Nanobody design against a glutaredoxin family protein

Target, a glutaredoxin family protein from Gammaproteobacteria: MNTGDGSLPVLEVFSRRGCHLCEQLLGELEPLVRGRATISVFDIDDRPEWQANYGERVPVVCCDGEEICQYNLDRRAVLDKIAAYDT

Starting nanobody, numbered sequentially along the chain: QVQLVESGGGSVQPGGSLRLSCVVSGYTSSIYSTGWFRQVPGKGLEWVSGIRWDDGSTYYADSVKGRFTISQDNAKNTVYLQMNSLKPEDTAMYYCAASRLAVGGPYLKFYWGKGTQVTVSS

This is the structural model for those sequences.
């Protein structure tokens, strides 16, 4: 299953406490993808493999196993990725 | 399931101050964050400030850092935005928004208020 609420793609945001860019990205992402994707947030300090993969480069946005962008929201990349799930 | 009601908007001269309030009600036990966004007609939403409910950490867009202060009164489930040294470019509709962790997973649900207008002009 490639969606979090049954019908929409899931954008996975890897985040950390105390991360200014993470909170900014989450706030910007929802209005961008509203109605077209769901958003799930993961604290990288919950898993050693996430710390290893993301520890100095949060936030990271992933969809369907593909890393879409990091640090700052790449609006075009996100929209292009979720457009594949329209129809 | 979460309701947000903004108040405190109005008109002020440049250099003035306003305090916005957002009353958060409903199912608040799993709120992840509450924050403020603003929108100028013809432009997209701009994130302004946020507060994490788990540890109280506060975050600000660079354009308002040092002038705006977000705070929270947990006893009243109310979030405030104190806006000082207001400039004409701060003119916008200001929205309170909240995100909540859905039961059983990391999925965020977002809720938005109807907005309160802030106008800064001489």
């Amino acid at each position: 299953m490639n969606t979090g609420d049954g019908s929409l793609p899931v954008l996975e945001v890897f985040s950390r406490r105390g991360c200014h860019l993470c909170e900014q990205l989450l706030g910007e992402l929802e209005p961008l993808v509203r109605g077209r994707a769901t958003i799930s947030v993961f604290d990288i300090d919950d898993r050693p493999e996430w710390q290893a993969n993301y520890g100095e480069r949060v936030p990271v946005v992933c969809c369907d196993g593909e890393e879409i962008c990091q640090y700052n929201l790449d609006r075009r990349a996100v929209l292009d990725k979720i457009a594949a799930y329209d129809t | 399931q979460v309701q947000l009601v903004e108040s405190g908007g109005g008109s002020v001269q440049p250099g003035g101050s306003l305090r916005l309030s957002c009353v958060v009600s409903g199912y608040t036990s799993s709120i992840y964050s509450t924050g403020w966004f603003r929108q100028v007609p013809g432009k997209g939403l701009e994130w302004v400030s946020g507060i994490r409910w788990d540890d109280g950490s506060t975050y600000y867009a660079d354009s308002v850092k040092g002038r705006f202060t977000i705070s929270q009164d947990n006893a009243k489930n109310t979030v405030y935005l104190q806006m000082n040294s207001l400039k004409p470019e701060d003119t916008a509709m200001y929205y309170c928004a909240a995100s909540r962790l859905a039961v059983g997973g990391p999925y965020l649900k977002f809720y938005w208020g109807k907005g309160t207008q802030v106008t800064v002009s001489s």

All structures and effects on binding described here were computed, and none was measured in an experiment.

1. When L101Q was applied to the starting design, predicted binding weakened sharply. Binder L101, in CDR3, had only grazed target V41, yet with glutamine the mutant could not be placed reliably on the target. So light a contact hardly explained the loss; perhaps the leucine also supported its own loop.

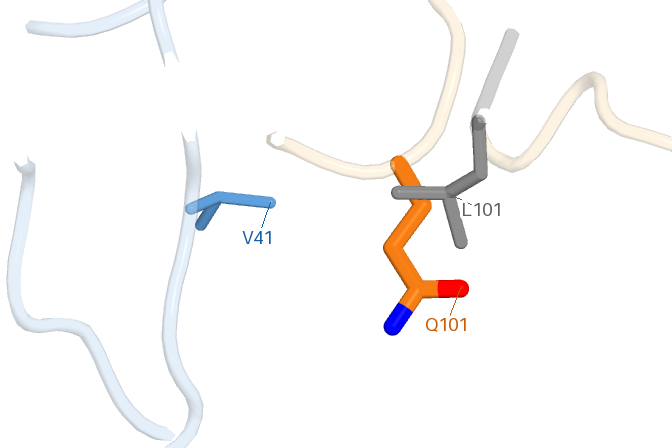
L101Q overlaid on the earlier pose near target V41, with the old side chain gray, the new one orange and target residues blue. Throughout, dashed lines are the polar contacts of just the one model drawn; a bond that most other predictions lack is treated as absent in the text.

2. The P106G/F110Y mutant was predicted to bind more avidly than the starting design, which was still the best so far (the parent). In CDR3, G106 gave up proline's contacts with target S40 and F42 but kept the backbone hydrogen bond to V41. Y110 stayed against target E30 and left I39, while binder Y107 gained contact with target V10 and S40. Glycine may have let the loop settle along the target strand, though neither swap could be credited alone. This mutant became the parent.

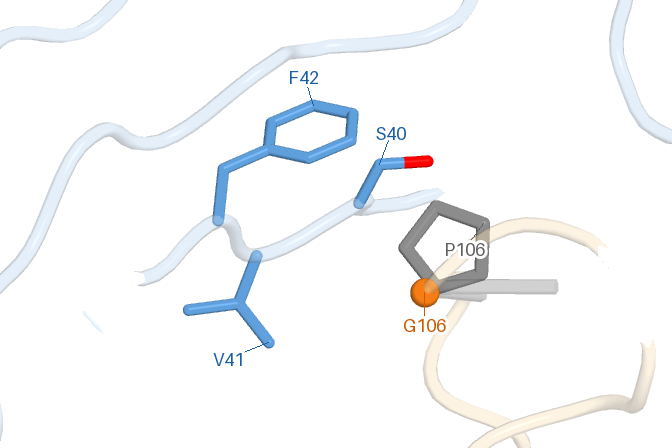
P106G beside target S40, V41 and F42.

3. For R52H/L108F, predicted binding got much worse. In CDR2, R52 had formed a salt bridge with target E23 despite lying near the like-charged R17; histidine hydrogen-bonded to R17 instead. In CDR3, F108 kept the backbone bond to target I39 and touched more of the target than leucine had. However, the pose shifted and binder Y32 lost target E23 and L26, which may have outweighed the new contacts. The parent was kept.

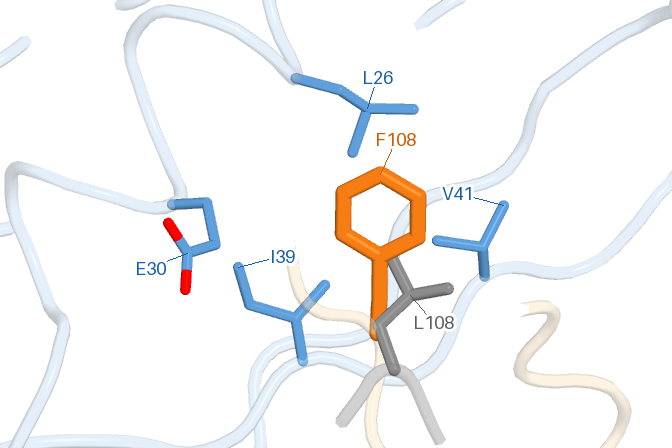
L108F among target L26, E30, I39 and V41.

4. Set against the parent, L108N was far inferior in predicted binding. Binder L108 had rested on target V41 while its backbone bonded to I39, and with asparagine no dependable complex emerged. A polar amide probably suited this hydrophobic stretch of strand poorly, even though it could offer the same backbone bond.

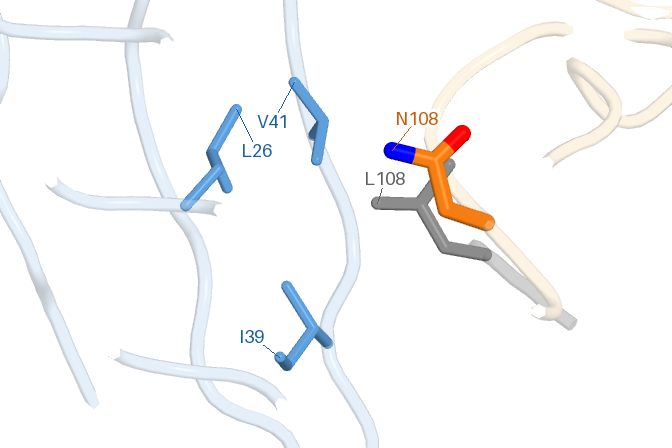
L108N near target L26, I39 and V41.

5. The predicted outcome for Y110L, relative to the parent, was a large loss. Leucine still lay against target E30 and added a backbone hydrogen bond to R34, but the pose moved and binder Y32 again came away from target E23 and L26. A flat ring at 110 may have seated the binder on the helix in a way that a branched chain could not.

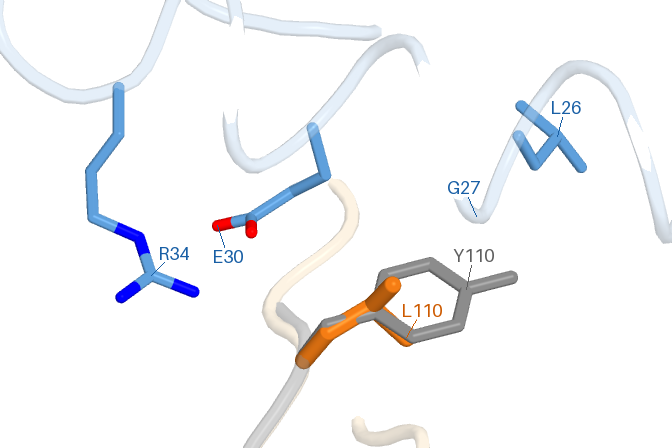
Y110L with target L26, G27, E30 and R34, the old binder overlaid on the new pose.

6. The G104L/Y110F complex was predicted to hold much less tightly than the parent's, and its geometry was uncertain. Binder G104, in CDR3, had made no lasting target contact, while Y110 had covered target E30. Phenylalanine had been workable at 110 in the starting design, so crowding or strain from replacing the glycine was plausible, but the swaps were not separated.

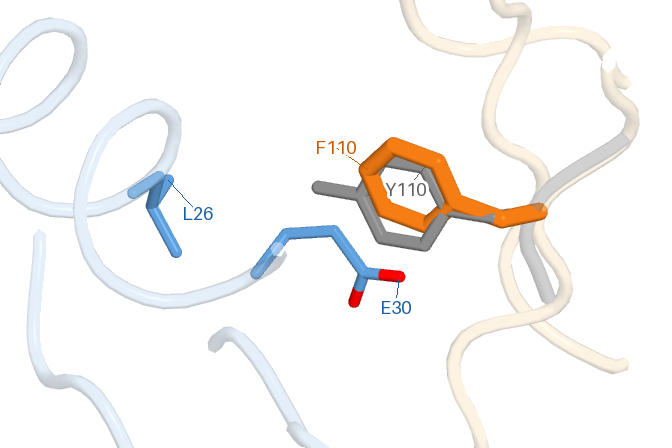
Y110F overlaid on the earlier pose near target L26 and E30.

7. With Y59W/Y110Q applied, the modelled association weakened greatly and no clear pose was found. Binder Y59, in CDR2, had leaned on target H20 and E23, and Y110 on E30. One ring grew and the other disappeared, so either helical contact could have been disturbed.

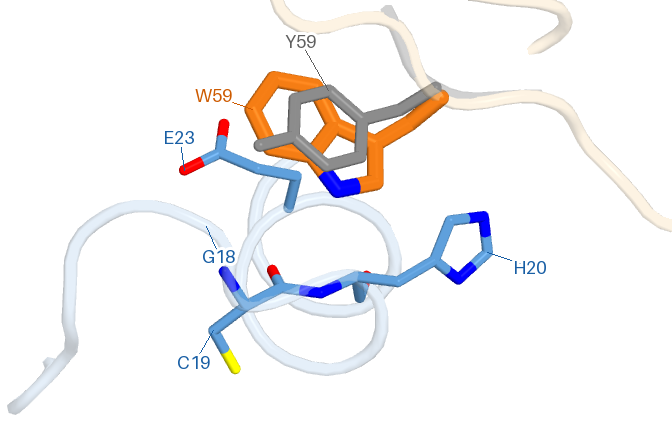
Y59W overlaid on the earlier pose beside target G18, C19, H20 and E23.

8. The R52G/Y59W mutant was expected to bind far less avidly than the parent and had no settled placement. Glycine removed the side chain that paired with target E23, while tryptophan added bulk beside H20 and E23. Both swaps bore on the same glutamate, and their shares of the loss remained unknown.

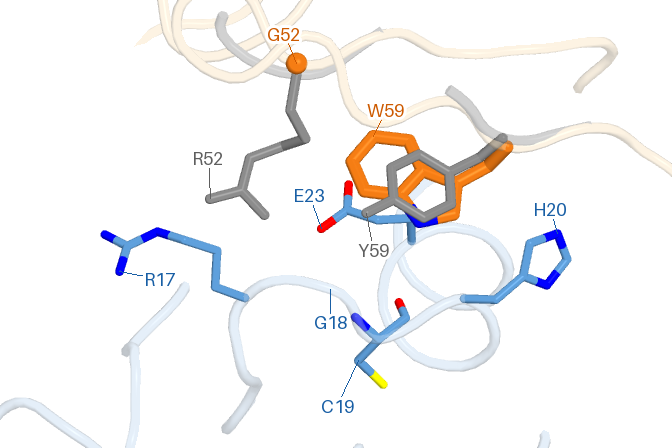
Y59W and R52G overlaid on the earlier pose near target R17, H20 and E23.

9. As for Y59R/Y107L, computed binding fell steeply. The parent's Y59 had met target H20 and E23, and its Y107 had met V10 and S40. Arginine might have paired with E23, but it also brought more positive charge near binder R52. With no trustworthy pose, neither swap could be singled out.

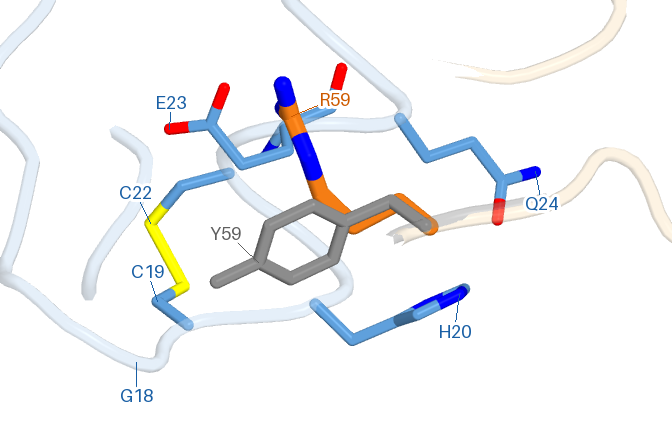
Y59R overlaid on the earlier pose near target H20, E23 and Q24.

10. Compared with the parent, Y110Q was far inferior in predicted binding and gave no reliable complex. Glutamine could in principle hydrogen-bond to target E30, but it lacked the broad face that tyrosine had laid against that residue. This swap alone could have accounted for the loss in mutant 7, leaving the effect of Y59W unresolved.

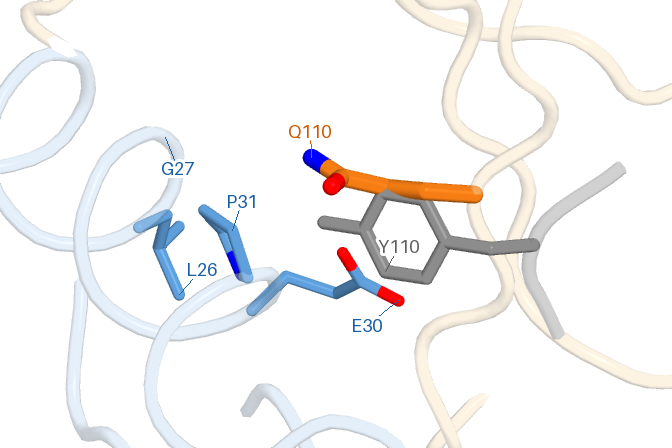
Y110Q near target L26, G27, E30 and P31.

11. The computed result for G106P/Y110Q was a heavy loss against the parent, with the binder's position undetermined. Binder G106 had bonded to the backbone of target V41, as proline had in the starting design. Since Y110Q was so damaging alone, this mutant revealed little about restoring the proline.

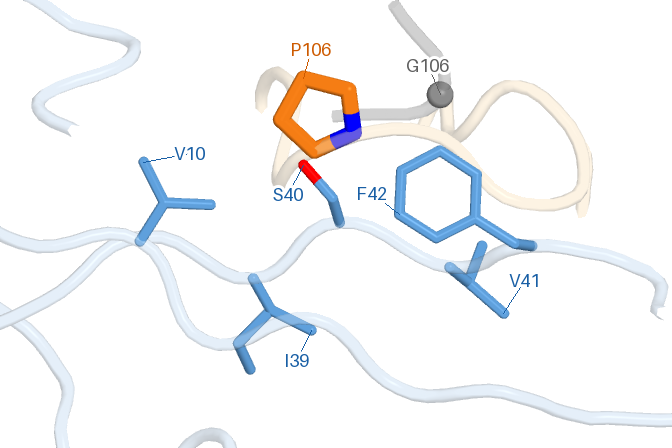
G106P overlaid on the earlier pose beside target S40, V41 and F42.

12. The Y32F/D54W complex was predicted to be much looser than the parent's and could not be modelled convincingly. Binder Y32, in CDR1, had hydrogen-bonded to target E23 and touched L26 and V41; D54, in CDR2, had formed a salt bridge with target R17. The swaps removed the hydroxyl and the negative charge together, so either could have mattered.

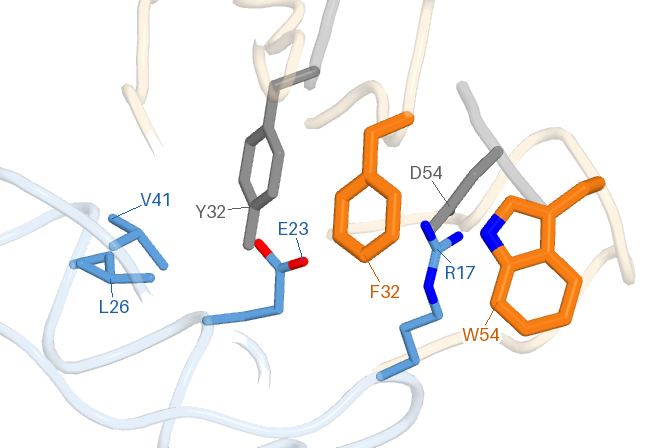
Y32F and D54W with target R17, E23, L26 and V41.

13. When Y107W/Y110W was applied, predicted binding weakened. W107 only brushed target I39 and S40, where tyrosine had rested on V10 and S40. W110 stayed against target E30 and hydrogen-bonded to it, but binder W112 lost E30 and Y32 fitted less closely against target E23. The larger rings may have displaced their neighbours, and the parent was retained.

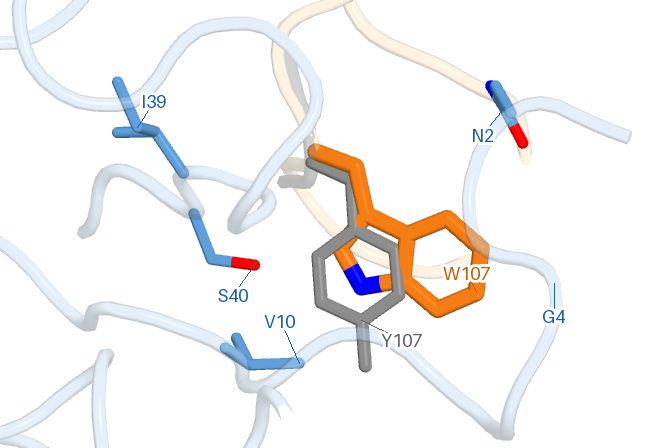
Y107W near target V10, I39 and S40.

14. The R52N mutant was predicted to bind far less avidly than the parent, with no dependable pose. Asparagine relieved the like-charge pairing with target R17, but was too short and neutral to replace the salt bridge to E23. The attraction apparently mattered more than the repulsion, consistent with mutants 3 and 8.

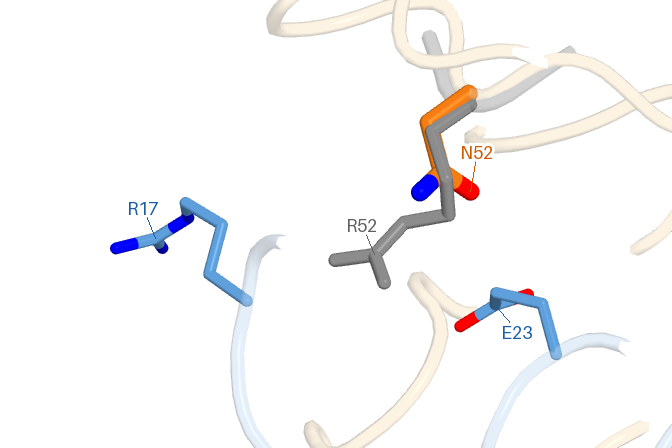
R52N overlaid on the earlier pose near target R17 and E23.

15. In the case of L101M/L108W, modelled binding got much worse and the pose became uncertain. Both binder leucines had been near target V41, L101 only loosely. The replacements were still hydrophobic, so shape may have mattered too, although the effect of each was unknown.

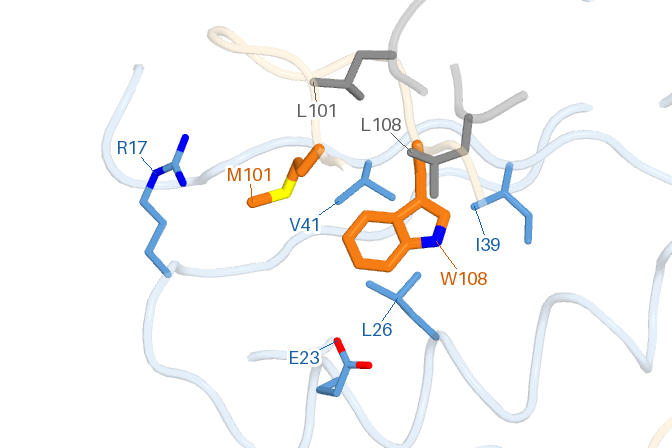
L108W and L101M near target L26, I39 and V41.

16. Set beside the parent, Y32T proved far inferior in computed binding and lacked a credible placement. Threonine kept a hydroxyl, but probably could neither carry it out to target E23 nor cover L26 and V41 as the tyrosine ring had.

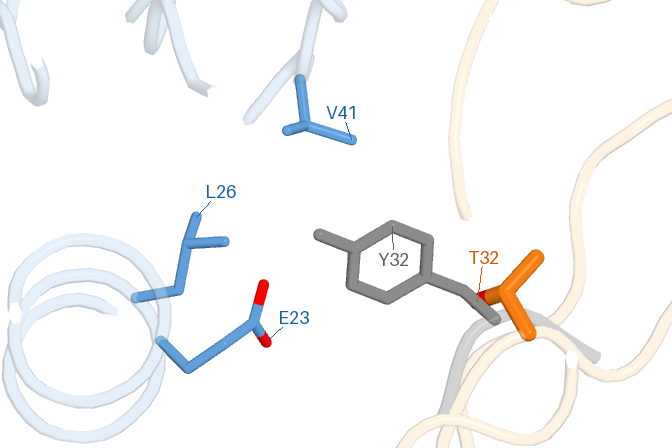
Y32T overlaid on the earlier pose near target E23, L26 and V41.

17. The predicted outcome for Y32H/L108S was a large loss relative to the parent, and no firm pose resulted. Histidine shortened the binder's reach toward target E23, and serine removed the leucine's hydrophobic cover of V41. Either change might have sufficed.

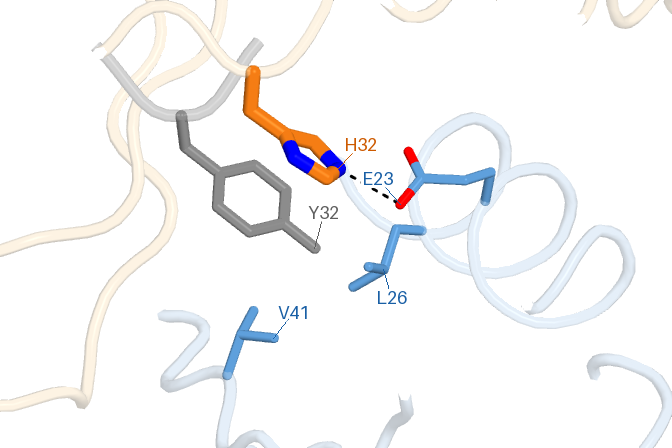
Y32H near target E23, L26 and V41.

18. The Y32H complex was expected to hold much less tightly than the parent's. A pose was obtained, but histidine only skimmed target E23, losing the hydrogen bond and the contacts with L26 and V41. Binder W112 also left target E30. New contacts, from binder F37, L101 and L108 to target G27, V41 and I39 respectively, did not compensate. Tyrosine's combination of length and hydroxyl seemed to be needed.

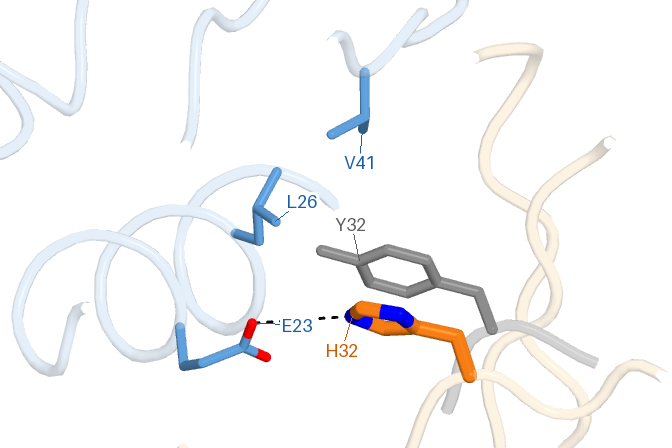
Y32H with target E23, L26 and V41.

19. When Y107P was applied, predicted binding strengthened. Proline gave up tyrosine's hold on target V10 and S40 and only lightly met I39 and S40. Binder L101 closed onto target V41, while Y32 lost that contact. These exchanges did not clearly explain the gain; proline may have stiffened CDR3 between the strand-bonding G106 and L108. The swap was carried forward.

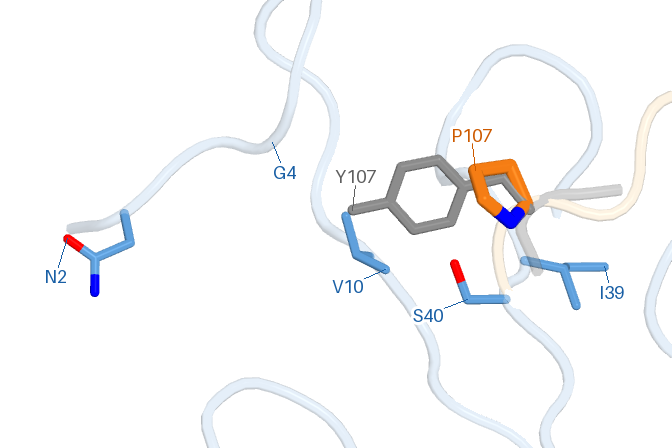
Y107P near target V10, I39 and S40.

The best design overall was P106G/Y107P/F110Y, which had a confidently modelled interface and was predicted to bind far better than the starting nanobody.

Final sequence: QVQLVESGGGSVQPGGSLRLSCVVSGYTSSIYSTGWFRQVPGKGLEWVSGIRWDDGSTYYADSVKGRFTISQDNAKNTVYLQMNSLKPEDTAMYYCAASRLAVGGGPLKYYWGKGTQVTVSS

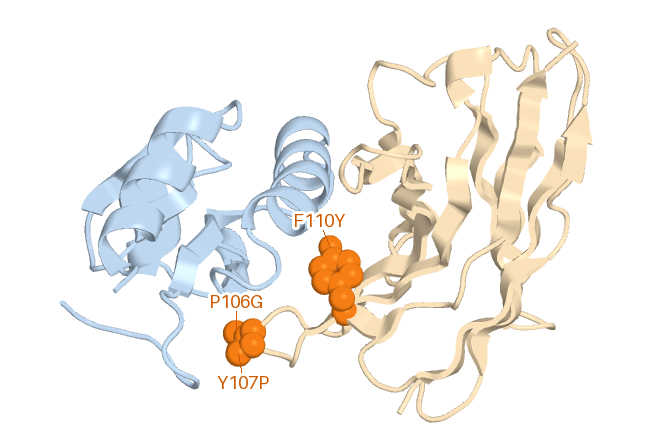
The final complex, with the target pale blue, the binder pale orange and side chains that differ from the start as orange spheres.

The predictions favored a binder that engaged both the target's helical surface and its strand. Around target E23, they favored a hydrogen-bonding tyrosine at binder 32 and a long, positive arginine at 52. Binder D54 paired with target R17 and Y59 lay against H20 and E23, though neither was changed alone. Binder framework residues completed the surface without being varied: F37, L45 and W47 covered the target from Q24 to P31, K65 hydrogen-bonded to H20, and W112 met E30 and R34.

Along the strand, the favored CDR3 made backbone bonds from G106 to target V41 and from L108 to target I39, with proline between them and hydrophobic leucines at 101 and 108 against V41. Binder 110 appeared to need an aromatic ring over target E30, with tyrosine in the best design. The predictions argued against polar amides at 101, 108 or 110, leucine at 110, and shorter side chains at 32 or 52. Added bulk and extra contacts were no guarantee of improvement, particularly when the pose shifted and pulled binder Y32 away from target E23.